Side-chain swaps in a minibinder against a plant receptor kinase

The starting design was an 81-residue minibinder, modelled against a sequence from a leucine-rich repeat receptor-like serine/threonine-protein kinase of the fabids.

Target: MEDFGQSAAMEHHRRHFAVKQPQIPPTSTTTITTPSSNAIVLSTPTPLATSPNCELSKELGNLTDLTTFAFGANNFSGPLPSELGSLSKLKEIYFDSSGVSGEIPSTFANLQNLETLWASDTELTGRIPDFIGNWSKLSVLRFQGNSFESPIPVTFSNLTSLKELRISDLSNFNRSSSLGFIKDMKSLSVLVLRNNNISDSIPSNIGEYQSLSKLDLSFNNLTGQIPDSLFNLSSLSIL

Starting design: MSRRFTEEDAERIVDAAAEVARKFGVDVDLTVEIDDTDNGPEIYLNLHSISDLPEDERNAAFQELLRALAAALVEIQEEGR

This is the structural model for those sequences.
Amino acid sequence: MEDFGQSAAMEHHRRHFAVKQPQIPPTSTTTITTPSSNAIVLSTPTPLATSPNCELSKELGNLTDLTTFAFGANNFSGPLPSELGSLSKLKEIYFDSSGVSGEIPSTFANLQNLETLWASDTELTGRIPDFIGNWSKLSVLRFQGNSFESPIPVTFSNLTSLKELRISDLSNFNRSSSLGFIKDMKSLSVLVLRNNNISDSIPSNIGEYQSLSKLDLSFNNLTGQIPDSLFNLSSLSIL
Amino acid sequence: MSRRFTEEDAERIVDAAAEVARKFGVDVDLTVEIDDTDNGPEIYLNLHSISDLPEDERNAAFQELLRALAAALVEIQEEGR
């Protein structure tokens, strides 16, 4: 009788019916840094780049309690489903190196609770949407290594609480981009605007960005002298 | 307020994925993590079995897997409202 009870007790610890694997979040550069609630992580074991690409399903937009969605380091194809714009509780979305293409859907304007967006090294194209400037909770934005077109929207000046901005490799330089949009973005700690065809000078008031620890404006058309106030930034690491 | 996510709820999610896995002849690697708080579940779906399918079956299997997962989660979500 005891053996039967012990066997039944061991069965109640089941977690899943698939082979267990090392957890991806601690080893991925696309990291959920703290335990999240209502999270979905899609992952592919390395290295599966040879297979045809799967598309994200529009039914994911029905998960309206979702706060965290991670699908980076995969070989997906096709666009971001516009139905993801229905995830109004979403705080974090991570899809670096995911293979998604097309433009950021206009429905993403609805993602008003978003704090973190990582979308580097994707196949995304088109303009960076103006509506991102309305994401008042946004703290981190990474758009490095995509095929976005210039310019960086002037509405980014509204992101006065943004701490990290990384945008690189803008295309379609019919017009030069400027740095004017950062005027009020005094919370920045990381500013990387590499290879964006920026024709401007480093702001003379750069010393007012007291949290700034990383500044990378390389591969642009910067002019003028380096402002003396840059040397007031004691935490800055210019690489 | 949403109700607590239970082990029975996790089994419903796993069973929904298993039905799709049997249809396509693949193993599904899905983990549902629950803690003692009201934080909701964390769901990890490893796609290695989808990659083993013939090229022309992968997207269909993936779509059915995501639809089944989403449908189960929506049902659980609605029971908590």

The binder's second strand, around Ile43 and Leu45, paired backbone to backbone with target residues 39 to 43. Its third helix lay along target residues 51 to 65, and its first helix reached target Phe17. All structures and binding changes described here came from computation, not experiment. Each variant was compared with the parent, the best design up to that point. Swapped residues always belong to the binder, and the residues they touch to the target.

1. The first variant combined D15S and I43M. Asp15 had no steady contact, while Ile43 paired with the backbone of target Ala39 and Val41 and rested against Ile40. Following these swaps, the binder was predicted to bind far less tightly. Ser15 stayed free, but the binder moved, and Met43 paired with target Thr68 and Ala70 instead. A β-branched side chain, which favors strands, may have helped hold the original pairing.

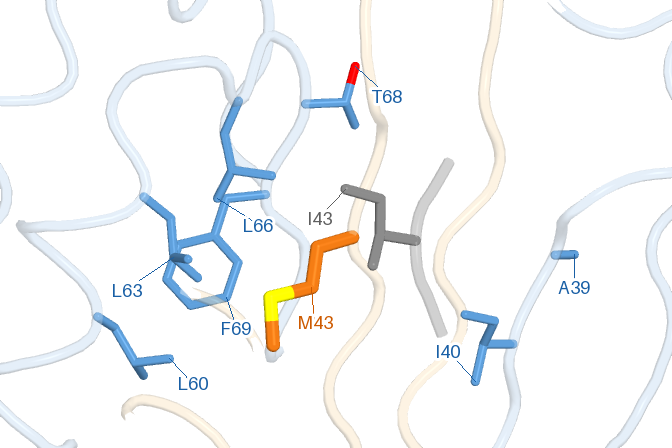
I43M with target Ala39, Ile40, Thr68 and Phe69, the old side chain in gray, the new in orange and the target in blue. Each close-up shows one of several predicted models, with close polar atoms joined by dashes; the description keeps to bonds found in a majority of the models.

2. D29T and E55M changed Asp29, which grazed target His16, and Glu55, which lay against target Pro52. In the model, this variant seemed to bind much less strongly than the parent. Thr29 only brushed target Leu42 and Ser43, Met55 only brushed Asn53, and the shifted binder lost contacts at target Ser37 and Asn38. The contacts did not show which swap caused the move.

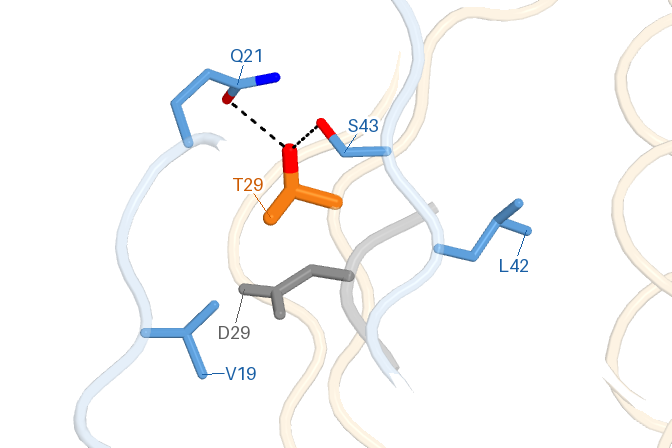
D29T with target Val19, Gln21, Leu42 and Ser43, the old binder laid onto the new pose.

3. E11Y and F62L replaced Glu11, which had no steady partner, and Phe62, which sat against target Cys54, Glu55 and Phe76. The pair likely made a looser binder, by prediction. Tyr11 reached target Phe17 in a shifted pose, but Leu62 lost Glu55, and the binder's Gln77 lost its hydrogen bond to target Thr64. Leucine may have filled the ring's space less well.

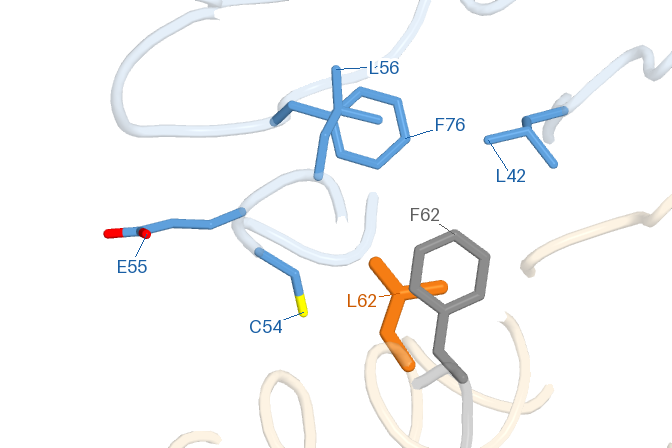
F62L with target Cys54, Glu55 and Phe76.

4. F62L returned alongside A17V, E33L and V74I. Besides the Phe62 contacts, Ala17 grazed target Phe17, Glu33 had no steady partner, and Val74 touched target Asn62. With these swaps, the binder was expected to bind less tightly. The pose shifted, Val17 and Leu33 made no steady contact, Ile74 kept Asn62, and Leu62 again missed Glu55. The repeat cast suspicion on F62L without isolating it.

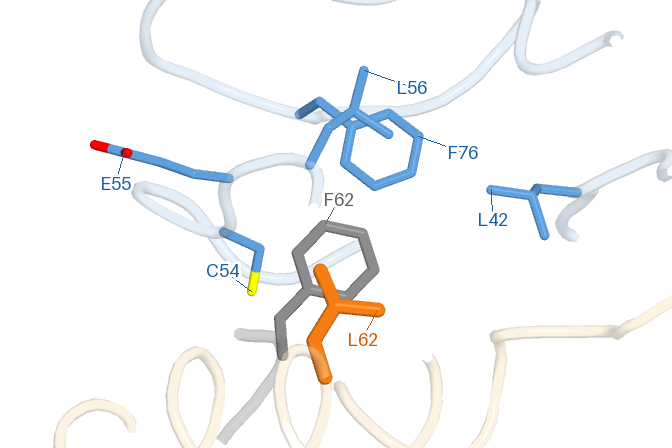
F62L beside target Leu42, Cys54, Glu55 and Phe76.

5. A17N, L45F, N59D and F62M came together. Apart from Ala17 and Phe62, they altered Leu45, which paired with target Val41 and Ser43 and touched Leu42, and Asn59, which touched target Cys54 and hydrogen-bonded to the Glu55 backbone. The predicted outcome was a large loss of binding. Asn17 was free, Phe45 lost the pairing, Asp59 lost the hydrogen bond, and Met62 kept only Cys54. Weakening strand and helix together probably let the binder slip.

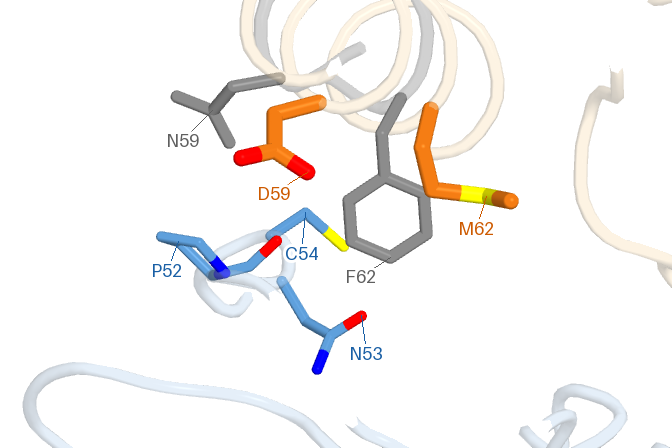
F62M and N59D with target Pro52, Asn53 and Cys54, the old binder laid onto the new pose.

6. Next came E33T, H48D, S51A and R67K. Glu33 was free, His48 touched target Pro45, Ser51 skimmed target Leu48 and Ser51, and Arg67 formed a salt bridge with target Glu59. Following these swaps, the binder was predicted to bind about as tightly as the parent, which was retained. In a shifted pose, Thr33 hydrogen-bonded to target His16, Asp48 did so to Thr46, and Ala51 grazed Thr50. Lys67 touched Glu59 without the bridge, and the binder's Gln77 lost its hydrogen bonds, so gains and losses may have cancelled.

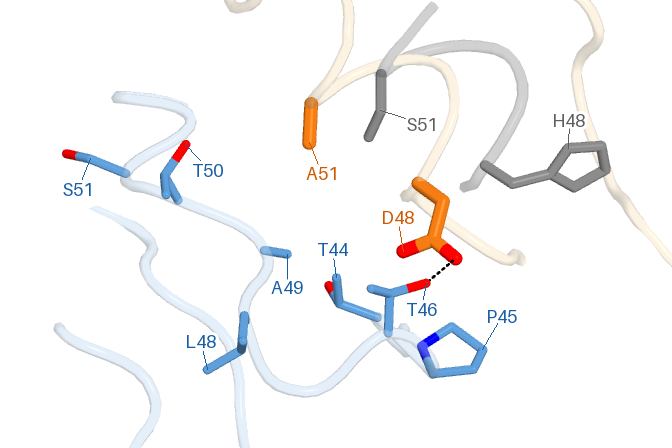
H48D and S51A with target Pro45, Thr46, Leu48 and Thr50.

7. L30I, P41I, E42A and F62A were combined. Leu30 grazed target Arg15 and His16, Pro41 paired with target Asn38 and Ala39, Glu42 hydrogen-bonded to the target Ser36 backbone, and Phe62 lay on its Cys54 and Phe76 patch. This variant seemed, computationally, to bind far less strongly. It could not be placed reliably on the target. Removing both a rigid proline and a large ring plausibly cost too much support.

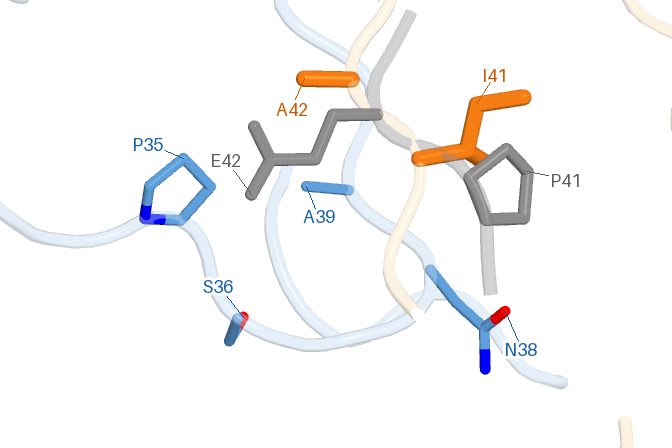
P41I and E42A with target Pro35, Ser36, Asn38 and Ala39.

8. I43L and N46H both fell in the second strand, where Ile43 touched target Ile40 and Asn46 touched target Pro45. They likely made a much looser binder, according to the prediction. No dependable pose emerged. Leucine, like methionine earlier, lacks isoleucine's β-branch, though His46 could equally have been responsible.

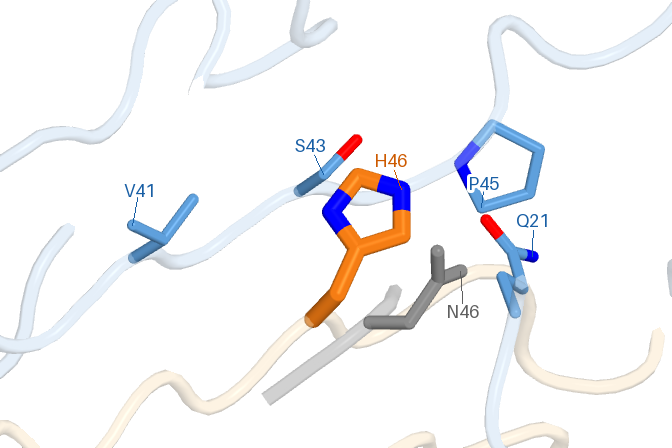
N46H with target Val41, Ser43 and Pro45.

9. The next swaps were A17Y, A18F, Q63N and Q77Y. Both alanines lay near target Phe17, Gln63 hydrogen-bonded to target Glu55 and Ser57, and Gln77 to Thr64 and Asp65. With these swaps, the binder was expected to bind far less tightly. Its placement was too uncertain to read contacts. The new rings may have crowded the surface, and the shorter Asn63 may have fallen short of its partners.

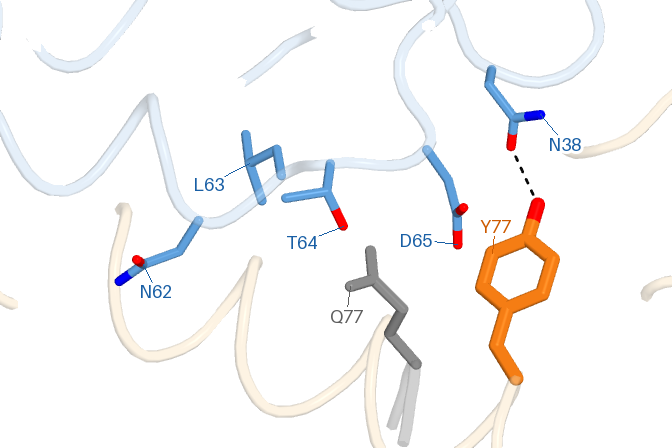
Q77Y with target Asn62, Thr64 and Asp65.

10. Q63Y and R67Y replaced Gln63, with its hydrogen bonds to target Glu55 and Ser57, and Arg67, with its salt bridge to target Glu59. The computed outcome was a large loss of binding. The model found no trustworthy arrangement. This acidic, polar stretch probably suited flexible hydrogen-bond donors better than bulky, uncharged rings.

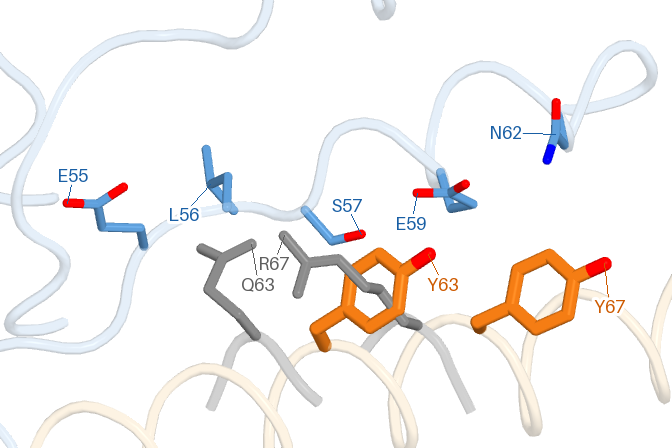
Q63Y and R67Y with target Glu55, Ser57 and Glu59.

11. E7D, E42L, N46D and L47F were made together. Glu7 was free, Glu42 bonded to target Ser36, Asn46 touched Pro45, and Leu47 paired with Ser43 and touched Phe76. Following these swaps, the binder was predicted to bind more tightly, and it became the parent. In the new pose, Asp7 formed a salt bridge with target Arg15, Leu42 met Pro35 and Ala39, and Asp46 kept Pro45. Phe47 kept its old contacts and added target Leu42, Thr44 and Pro52, while the first helix settled against Phe17. The ring plausibly filled a hollow better, but no swap could be credited alone.

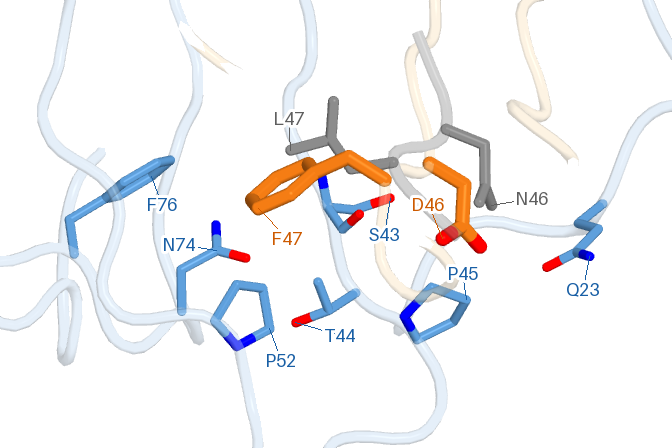
L47F and N46D with target Ser43, Thr44, Pro45, Pro52 and Phe76.

12. D46H and A70P changed Asp46, on target Pro45, and Ala70, against target Glu59 and Leu63. In the model, this variant seemed to bind much less strongly than the new parent. It had no reliable pose. Proline probably disrupted the third helix, although histidine at 46 had also accompanied the loss in variant 8.

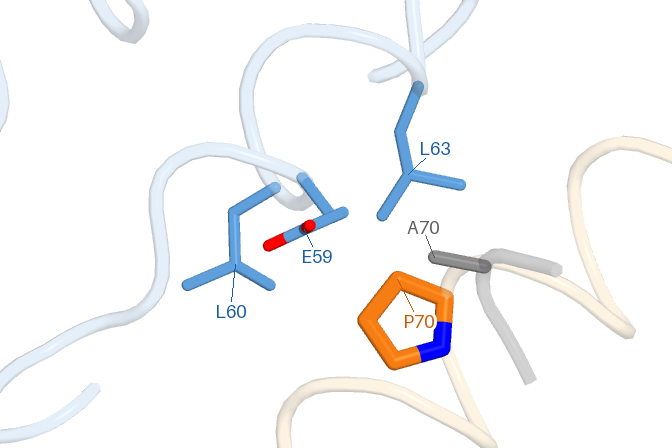
A70P with target Glu59, Leu60 and Leu63.

13. D35T, P41E, R58M and L73I followed. Asp35 touched target Arg14, Pro41 paired with Asn38 and Ala39, Arg58 lightly met Thr50, Pro52 and Cys54, and Leu73 rested on Leu63. The set likely made a far looser binder, as computed. No placement was convincing. As in variant 7, losing Pro41 may have loosened the entry to the strand, and Thr35 also removed an acid beside basic target residues.

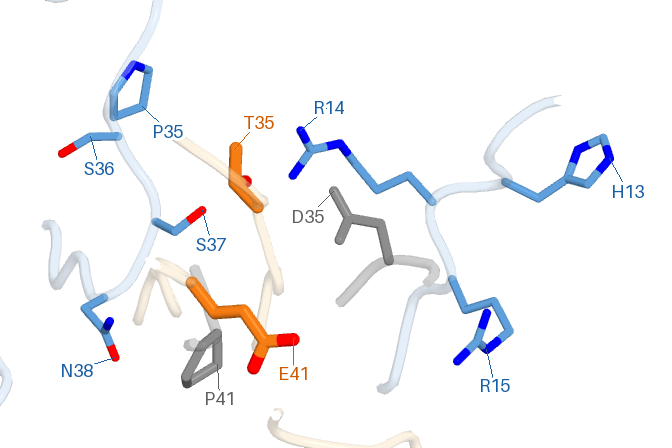
P41E and D35T with target Arg14, Arg15, Ser37 and Asn38, the variant laid onto the earlier design's pose.

14. V28Y and D46T altered Val28, which now skimmed target Val19 and Lys20, and Asp46, on Pro45. With these swaps, the binder was expected to bind far less tightly. Tyr28 found no steady partner, while Thr46 touched target Ser43 and Pro45. The shifted binder lost contacts with target Phe17, Ala18 and Asn38, perhaps because the large ring fitted poorly at 28.

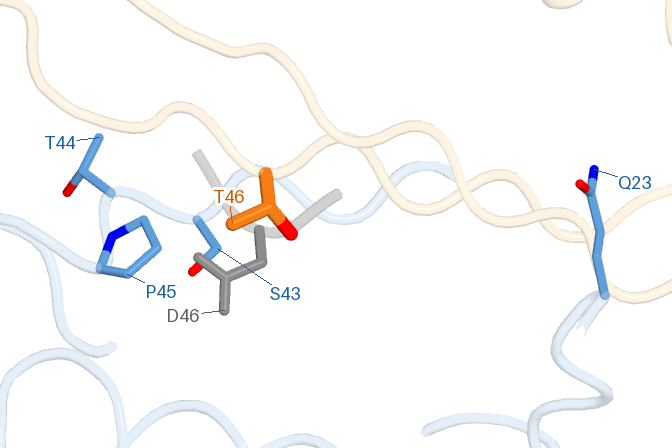
D46T with target Ser43, Thr44 and Pro45.

15. D36Q and N59H replaced Asp36, salt-bridged to target Arg15, and Asn59, hydrogen-bonded to the target Glu55 backbone. The predicted outcome was a large loss of binding. Gln36 made no steady contact, His59 bonded to the Asn53 backbone instead, and contacts with target His16, Phe17 and Ala18 were lost as the pose moved. Neutralizing Asp36 may have released that side of the interface.

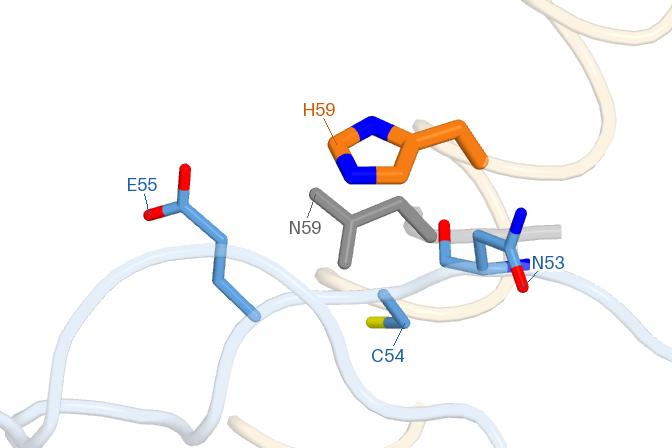
N59H with target Asn53, Cys54 and Glu55.

16. D35Q, L42Y, L45P and A70R came next. Asp35 touched target Arg14, Leu42 met Pro35 and Ala39, Leu45 paired with Val41 and Ser43, and Ala70 lay against Glu59 and Leu63. Following these swaps, the binder was predicted to bind far less tightly. The complex could not be modelled with confidence. Proline has no backbone NH to donate, so L45P probably broke the strand pairing, and Arg70 may have been too large.

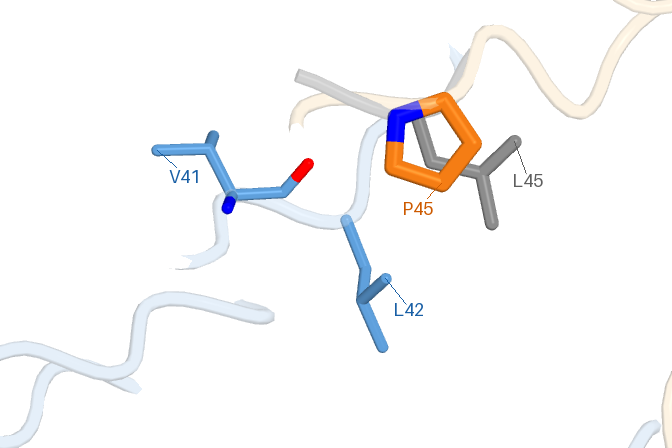
L45P with target Val41 and Leu42, the variant laid onto the earlier design's pose.

17. D29E and L66M changed Asp29, which grazed target Lys20, and Leu66, which touched target Ser57. This variant seemed, by prediction, to bind more strongly, and it replaced the parent. Glu29 lay against Lys20, Met66 kept Ser57 and added target Leu42, and the binder's His48 gained a hydrogen bond to target Thr50. The longer side chains probably closed small gaps, though their shares could not be separated.

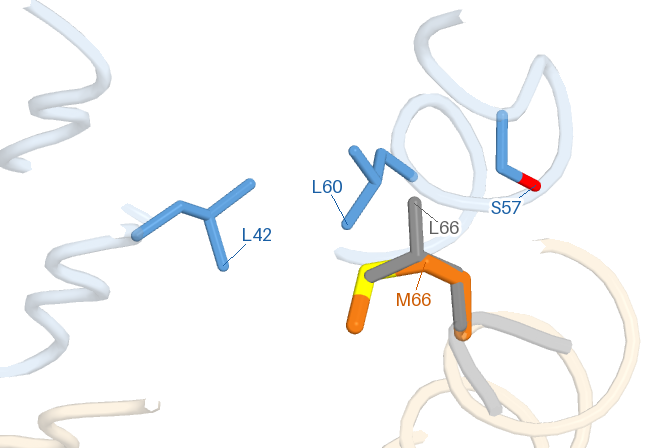
L66M with target Leu42, Ser57 and Leu60.

Variant 17 was the best design, carrying E7D, D29E, E42L, N46D, L47F and L66M. It was predicted to bind far better than the start, with a confidently modelled interface.

Final design: MSRRFTDEDAERIVDAAAEVARKFGVDVELTVEIDDTDNGPLIYLDFHSISDLPEDERNAAFQELMRALAAALVEIQEEGR

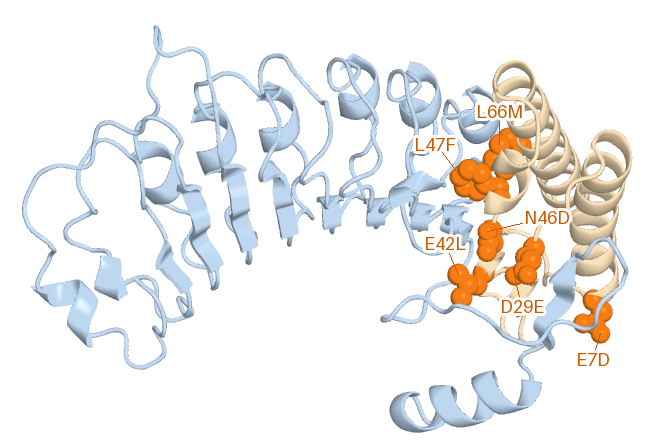
The whole final complex, with the target pale blue, the binder pale orange and the side chains that differ from the start as orange spheres.

The predictions favored a binder that paired strands with two target stretches, using Pro41, Ile43 and Leu45 along target residues 38 to 43, and Leu30, Val32 and Ile34 along target residues 15 to 19. They favored nonpolar bulk near target Leu42 and Phe76, supplied by the binder's Phe47, Phe62 and Met66, and a first helix covering target Phe17. Acids at binder positions 7, 33 and 36 suited target Arg14 and Arg15, and Glu29 suited Lys20. On the third helix, Asn59, Gln63 and Gln77 supplied hydrogen bonds, Arg67 matched target Glu59, and position 70 stayed small.

The predictions disfavored variants with proline inside the pairing strand or third helix, replacements for Pro41, Ile43 or Asn59, smaller side chains at 62, histidine at 46, or tyrosine at the third helix's polar contacts. Since every variant combined swaps, these preferences remained inferences about individual positions.